Interviewer: The target is a bacteriophage protein from Burkholderiaceae: MLPNRLNSRIADVICQTIAEERSAADTTSPAWRERCEVAQVAMFTDSDRRIFLSSIAHRRGEAAANALEQSADALRTQAIFKLARKPS

The starting nanobody, numbered sequentially, is: QVQLQESGGGLVQPGGSLRLSCAASGRTLSIYPSSWFRQAPGKEREFVATAFLFDDVAFYADSVQGRFTVSRDNAKNTVYLQMNSLKPEDTAVYYCAIGDSITSDSSSNYWGQGTQVTVSS

Modelled complex:
Amino acid sequence: MLPNRLNSRIADVICQTIAEERSAADTTSPAWRERCEVAQVAMFTDSDRRIFLSSIAHRRGEAAANALEQSADALRTQAIFKLARKPS
Amino acid sequence: QVQLQESGGGLVQPGGSLRLSCAASGRTLSIYPSSWFRQAPGKEREFVATAFLFDDVAFYADSVQGRFTVSRDNAKNTVYLQMNSLKPEDTAVYYCAIGDSITSDSSSNYWGQGTQVTVSS
Repeated sequence: MLPNRLNSRIADVICQTIAEERSAADTTSPAWRERCEVAQVAMFTDSDRRIFLSSIAHRRGEAAANALEQSADALRTQAIFKLARKPS
Repeated sequence: QVQLQESGGGLVQPGGSLRLSCAASGRTLSIYPSSWFRQAPGKEREFVATAFLFDDVAFYADSVQGRFTVSRDNAKNTVYLQMNSLKPEDTAVYYCAIGDSITSDSSSNYWGQGTQVTVSS
């Protein structure tokens, strides 16, 4: 019934993390845009993630979509570790 | 409780324009990404666009790049999809979705009811 209250908490941590990173980022840079894409993918459910990544694969190729997904998984893992260290 | 209301769909000729709205109640859109997806009969749901949590970041599917624009009005807690140069292949039901960690929905996205866009000559 409720598969993922953890996913909602993970998304919240990711949003906070990206907002904190923005304060030191060159927000006009391609690197910043890519970081935001990583965060978006990290927050999507599996089905929405697949749909978004398919769009990336069509535009920029499979290798780019795979790299984006790997970076998103790393960000999600980081968010999970943050939750474990700050139980609420 | 988060509620989403899409509006602005309709019947339009090829080359025309429509502006879709997604108004939210119960939560503030400005601190979460808001995305548009669409689904045509007999097809899989497809990503259209995201208004990310910053006004200067947006993402678009290849098929709509340069024709569609997302925007946000934080005072009205509303996200818009401006659709220009519409084509018959844009015909679909359009849905907005919000990734919101504080909704009661256990998925990371919250969907609206959808609004029909029909592009035909």

Designer: Every structure and every verdict on binding here is computed, not measured.

Interviewer: What does P33L+F54Q+S101Q+S106W do?

Designer: Binder P33 rests on target Q40 and M43, and F54 on target I18, A19, R22, W32 and C36. In CDR3, S101 has no steady partner and S106 grazes target N4. The calculation strongly disfavors this mutant. No reliable pose emerges; losing the F54 ring is a plausible cause, though no edit is isolated.

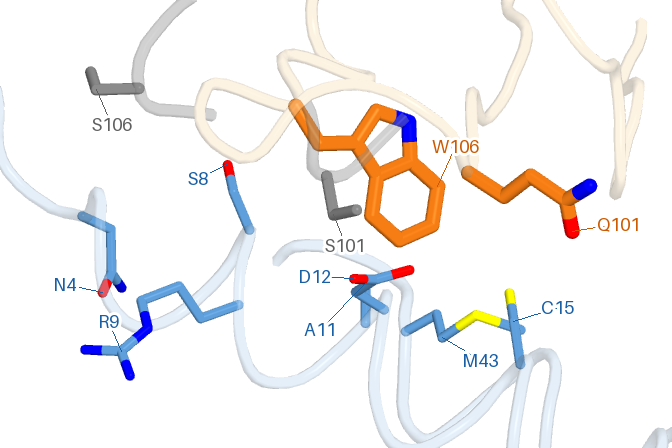
S106W and S101Q near target N4, S8 and A11, with old side chains gray, new ones orange and target residues blue. Here and below, any dashes link polar atoms that lie close in one sampled model; a bond that most other predictions lack is treated as absent in the text.

Interviewer: And F52L+F54W+S101L+S106T?

Designer: Binder F52 lies against target C36, A39, Q40 and M43, beside the F54 patch, while the serines contribute little contact. The edits are predicted to destabilize the complex greatly. The binder cannot be placed confidently, perhaps because both CDR2 phenylalanines change shape.

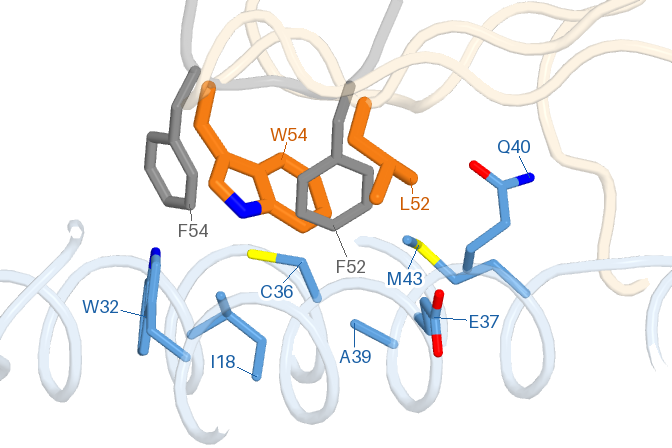
F54W and F52L with target I18, W32, C36 and Q40.

Interviewer: What about P33R+L53I+F54W+F59I?

Designer: Besides P33 and F54, this changes L53, on target C15, and F59, on target R33, C36, E37 and F52. It is disfavored by the calculation. The pose shifts: binder R33 keeps only target M43, I53 loses C15, W54 trades W32 and C36 for C15, and I59 keeps only C36 and E37. New contacts elsewhere apparently cannot repay that lost packing.

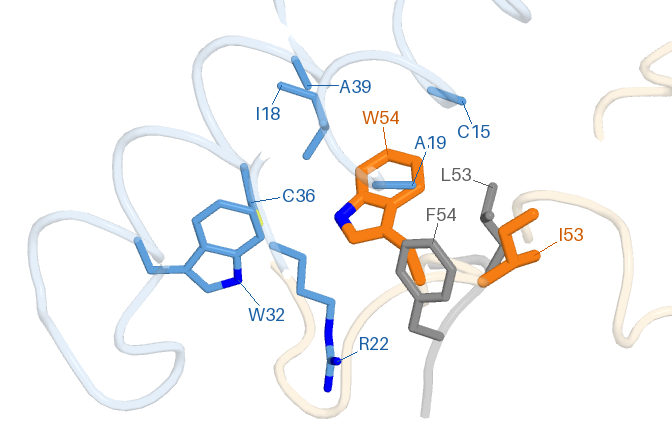
F54W and L53I with target C15, I18, W32 and C36.

Interviewer: How does F54D+A58E+F59W+S108N fare?

Designer: F54 and F59 cover their helical patches, the A58 backbone hydrogen-bonds to target R33, and S108 has no steady contact. The mutant is heavily disfavored by the calculation. It has no dependable pose; a carboxylate at 54 probably suits that largely nonpolar patch poorly.

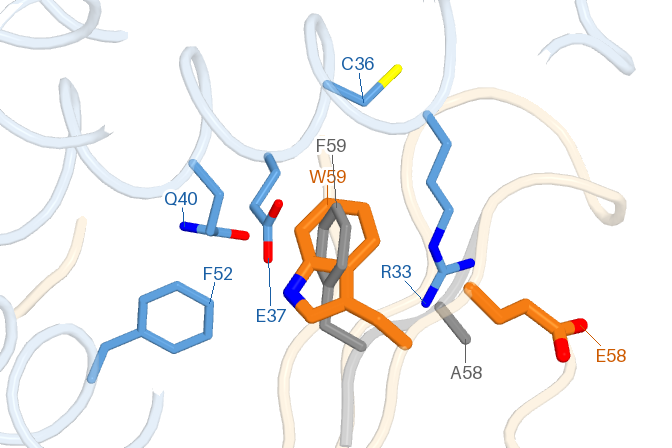
F59W and A58E with target R33, C36 and E37.

Interviewer: What happens with S106V alone?

Designer: S106 only brushes target N4. The prediction is essentially unchanged, so the starting design remains the baseline. Valine finds no lasting partner, suggesting that this position contributes little.

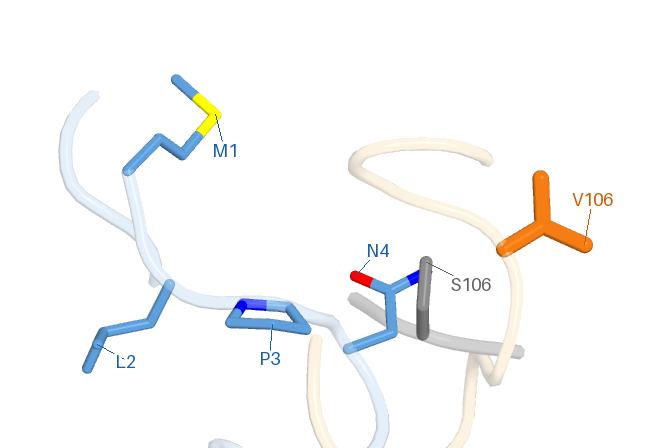
S106V near target M1, L2, P3 and N4.

Interviewer: And D55E+D100I+S107A+N109S?

Designer: Of these, only D100 reaches the target, grazing S8. The calculation has no clear preference, and the baseline stays. I100 settles against target A11 while the others remain unengaged, so the added packing brings no evident net gain.

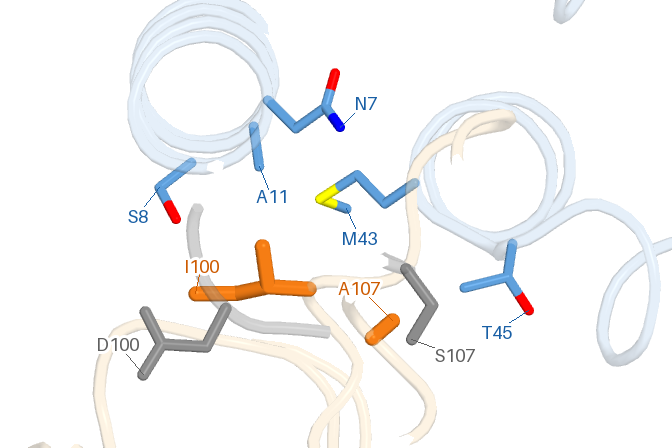
D100I and S107A near target S8, A11 and M43.

Interviewer: What does F52N do by itself?

Designer: It removes the binder ring spanning target C36, A39, Q40 and M43. That is predicted to destabilize the complex severely. No trustworthy pose remains, probably because a small polar amide cannot replace a broad hydrophobic face.

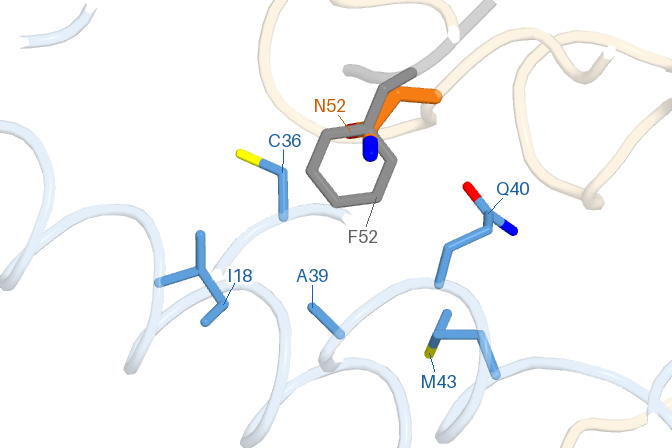
F52N with target C36, A39, Q40 and M43.

Interviewer: How about S101G+S104G+D105E+Y110L?

Designer: None of these CDR3 residues holds a steady target contact. The calculation favors the mutant, which becomes the baseline. G101 now skims target N7, A11, M43 and T45, E105 grazes N4, and binder T50 gains packing and a hydrogen bond with target Q40. Glycine may let the loop settle closer, but this mutant alone cannot assign credit.

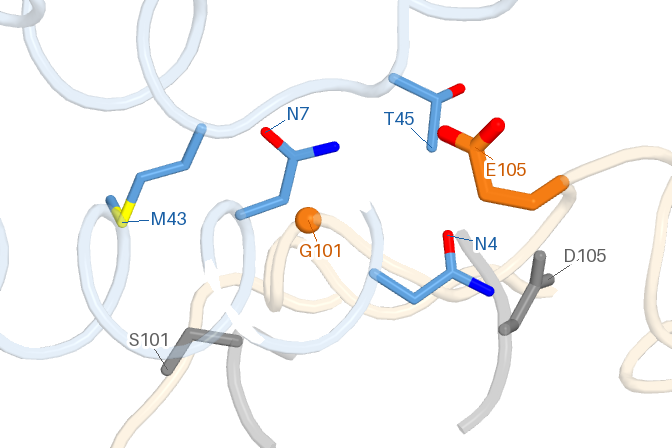
S101G and D105E with target N4, N7, M43 and T45.

Interviewer: From there, what does P33M+G101A+E105L do?

Designer: P33 sits on target M43, while G101 and E105 make those light contacts. A large destabilization is predicted. Without a reliable pose, I can only suggest crowding at 33 or 101, or the loss of polarity at 105.

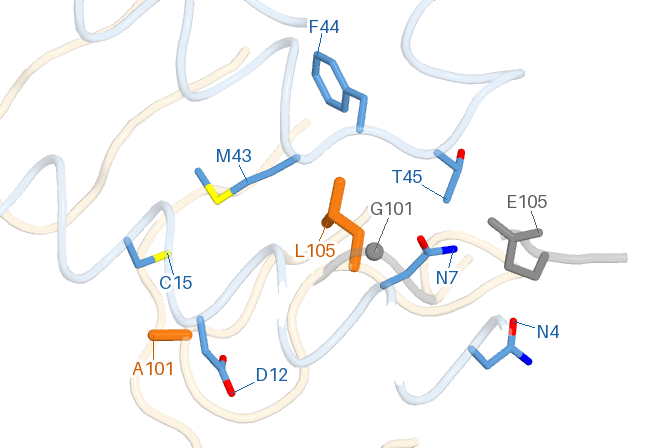
E105L and G101A near target N4, N7, M43 and T45.

Interviewer: And restoring serine with G101S?

Designer: G101 lightly touches target N7, A11, M43 and T45. The reversal is disfavored by the calculation. Serine grazes target M43, T45 and D48; binder I102 gains target M43, but binder Y32 loses C15. Glycine itself therefore matters, probably through its small size or backbone freedom.

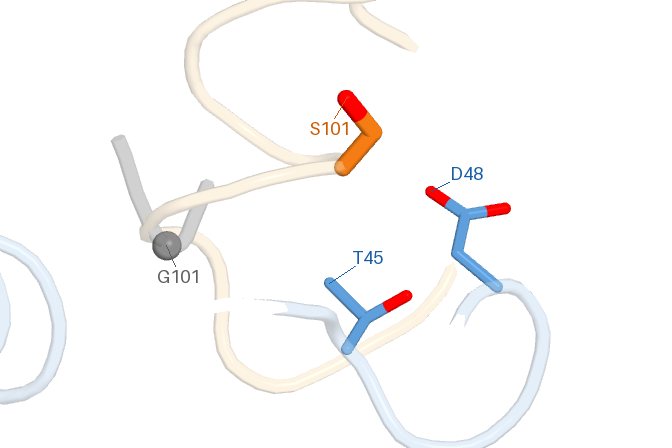
G101S with target T45 and D48.

Interviewer: What about F59Y?

Designer: In this baseline, F59 lies on target R33, C36, E37 and Q40. Adding one hydroxyl is predicted to destabilize the complex sharply. No convincing pose results, suggesting that the ring's tip has no room or partner for a polar group.

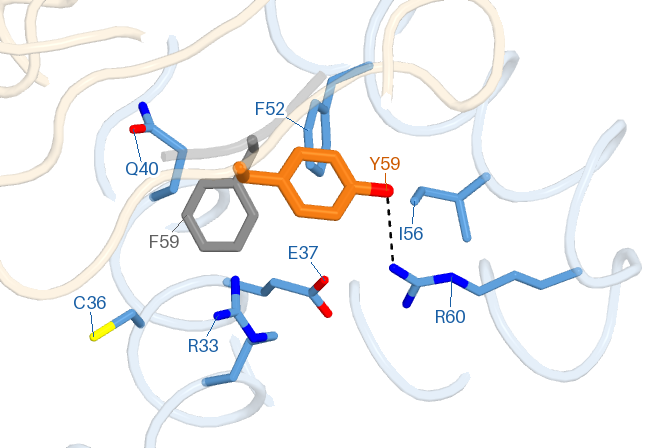
F59Y with target R33, C36, E37 and Q40.

Interviewer: How does G101H fare?

Designer: It replaces the same glycine, close to target M43 and T45, and the calculation disfavors it. Histidine packs against target T45 and forms a backbone-to-backbone hydrogen bond with it. Despite other added contacts, target Q40 loses its hydrogen bond to binder T50 and its packing with F59. As with serine, a side chain here seems to disturb the surrounding fit.

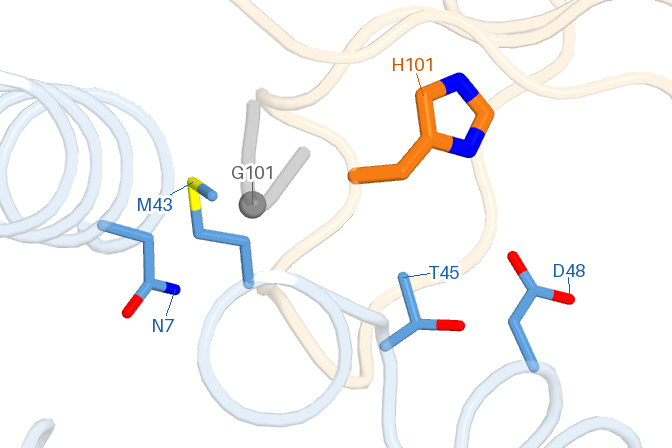
G101H with target N7, M43, T45 and D48.

Interviewer: What comes of R27K+L53I+A97R?

Designer: R27 grazes target S8, L53 rests on C15, and A97 just reaches D48. These edits are predicted to stabilize the complex, and all enter the baseline. K27 and I53 keep the old contacts, while R97 packs against target D48 and forms a salt bridge with it. Binder W111 also gains target I51. The charge pair is the likeliest explanation, though it is not isolated.

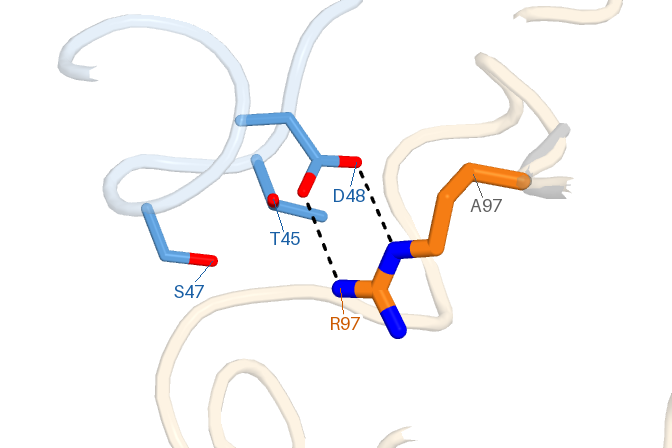
A97R with target T45, S47 and D48.

Interviewer: And G104N?

Designer: G104 lightly touches target T45. Asparagine is favored by the calculation and joins the baseline. It still only brushes T45, and binder F52 loses target M43, so the contacts do not explain the gain.

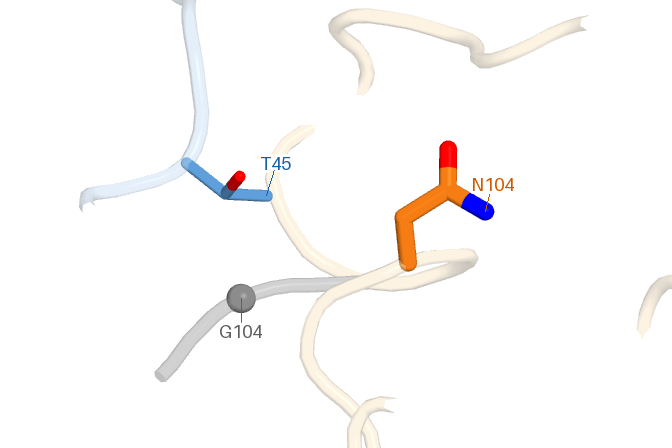
G104N beside target T45.

Interviewer: What does Y32L+F54W+D100Q+I102V do?

Designer: Binder Y32 hydrogen-bonds to target D12, F54 occupies its usual patch, D100 grazes S8 and A11, and I102 rests on S8. The calculation strongly disfavors the mutant. The pose moves, the D12 bond disappears, W54 misses target W32 and C36, and V102 switches to N7. Framework contacts rearrange too. The bulkier ring and missing hydroxyl may both contribute.

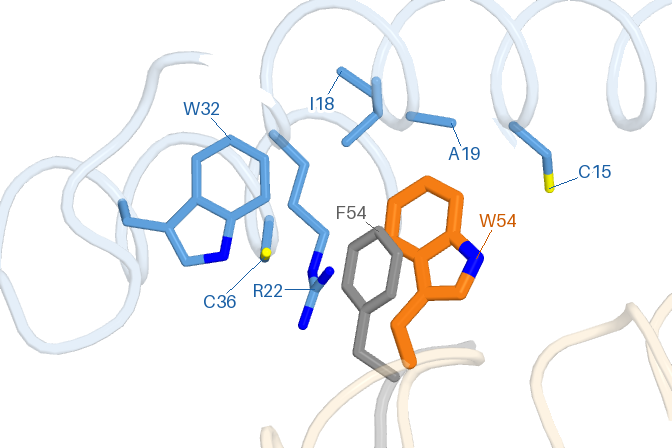
F54W with target I18, A19, R22, W32 and C36.

Interviewer: How about F52Y+F54E+G101L+E105L?

Designer: Binder F52 now covers target I18, C36, A39 and Q40, beside F54. G101 skims target N4, N7, S8 and A11, while E105 hydrogen-bonds to N7 and lies against T45. The edits are predicted to destabilize the complex greatly. No pose is dependable, plausibly because polarity enters the aromatic patch while bulk enters CDR3.

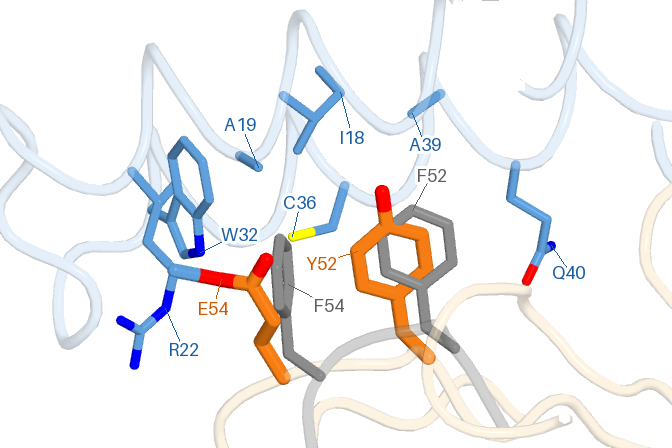
F52Y and F54E with target I18, W32, C36 and Q40.

Interviewer: And T28S+R97A+E105D?

Designer: T28 has no steady partner, R97 pairs with target D48, and E105 bonds to N7. This mutant is strongly disfavored by the calculation. Alanine loses the salt bridge, the shorter D105 only grazes target N4 and T45, and binder W111 leaves I51. Both polar links probably need long side chains, but their effects cannot be separated.

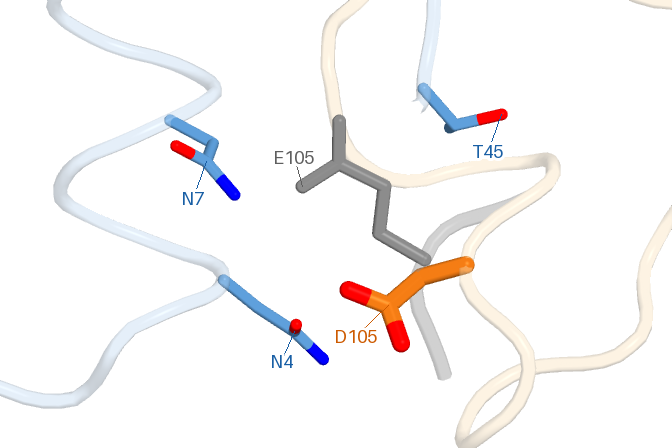
E105D with target N4, N7 and T45.

Interviewer: What happens with I53L+D100E+I102F?

Designer: I53 contacts target C15, D100 brushes S8 and A11, and I102 sits on S8. The calculation disfavors the combination. L53 keeps C15, E100 gains a backbone hydrogen bond with target M43, and F102 moves to N4, while binder F54 loses A19. The larger CDR3 residues may pull the fit out of register.

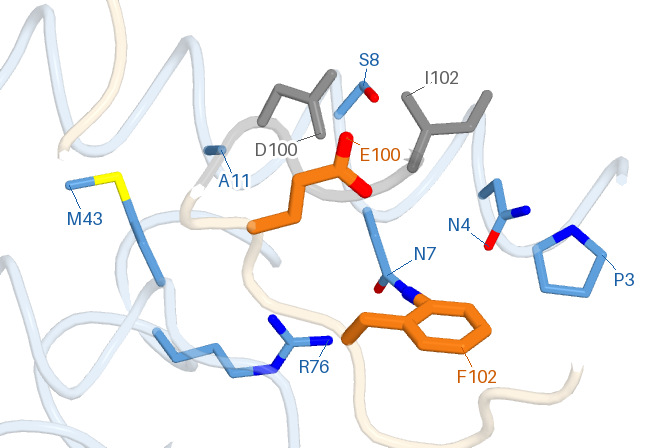
D100E and I102F with target N4, S8, A11 and M43.

Interviewer: Which design comes out best overall?

Designer: The one carrying R27K+L53I+A97R+S101G+S104N+D105E+Y110L, which the calculation strongly favors over the start, with a confidently predicted interface: QVQLQESGGGLVQPGGSLRLSCAASGKTLSIYPSSWFRQAPGKEREFVATAFIFDDVAFYADSVQGRFTVSRDNAKNTVYLQMNSLKPEDTAVYYCRIGDGITNESSSNLWGQGTQVTVSS

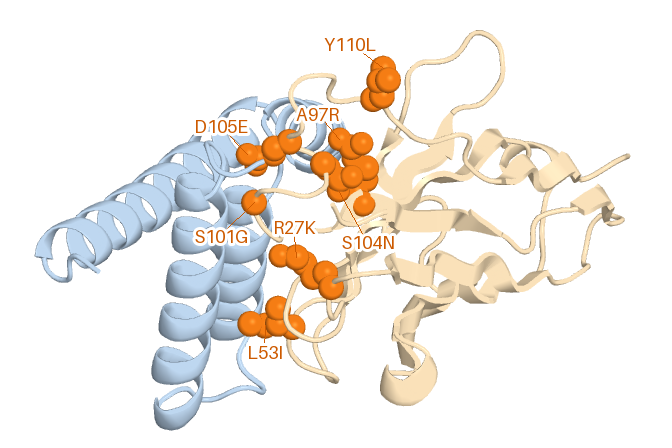
The final complex, with the target pale blue, the binder pale orange and side chains that differ from the start as orange spheres.

Interviewer: So what does this target want from a binder?

Designer: The predictions favor phenylalanines at binder 52, 54 and 59, covering the target helices around I18, W32, C36 and Q40. Single edits support 52 and 59, whereas 54 changes only alongside other positions. Binder F37, R45, F47 and W111 extend the packing across target F44, D48, I51 and F52.

Around that core, the favored design pairs binder R97 with target D48, D56 with R22, and D62 with R59. It also hydrogen-bonds binder Y32 to target D12, T50 to Q40, and E105 to N7. In CDR3, the calculation prefers glycine at 101 and, for unclear reasons, asparagine over glycine at 104.

The predictions argue against adding polarity to the three rings or putting a side chain at 101. With less certainty, since those edits come in groups, they also disfavor resizing the rings or shortening R97 and E105.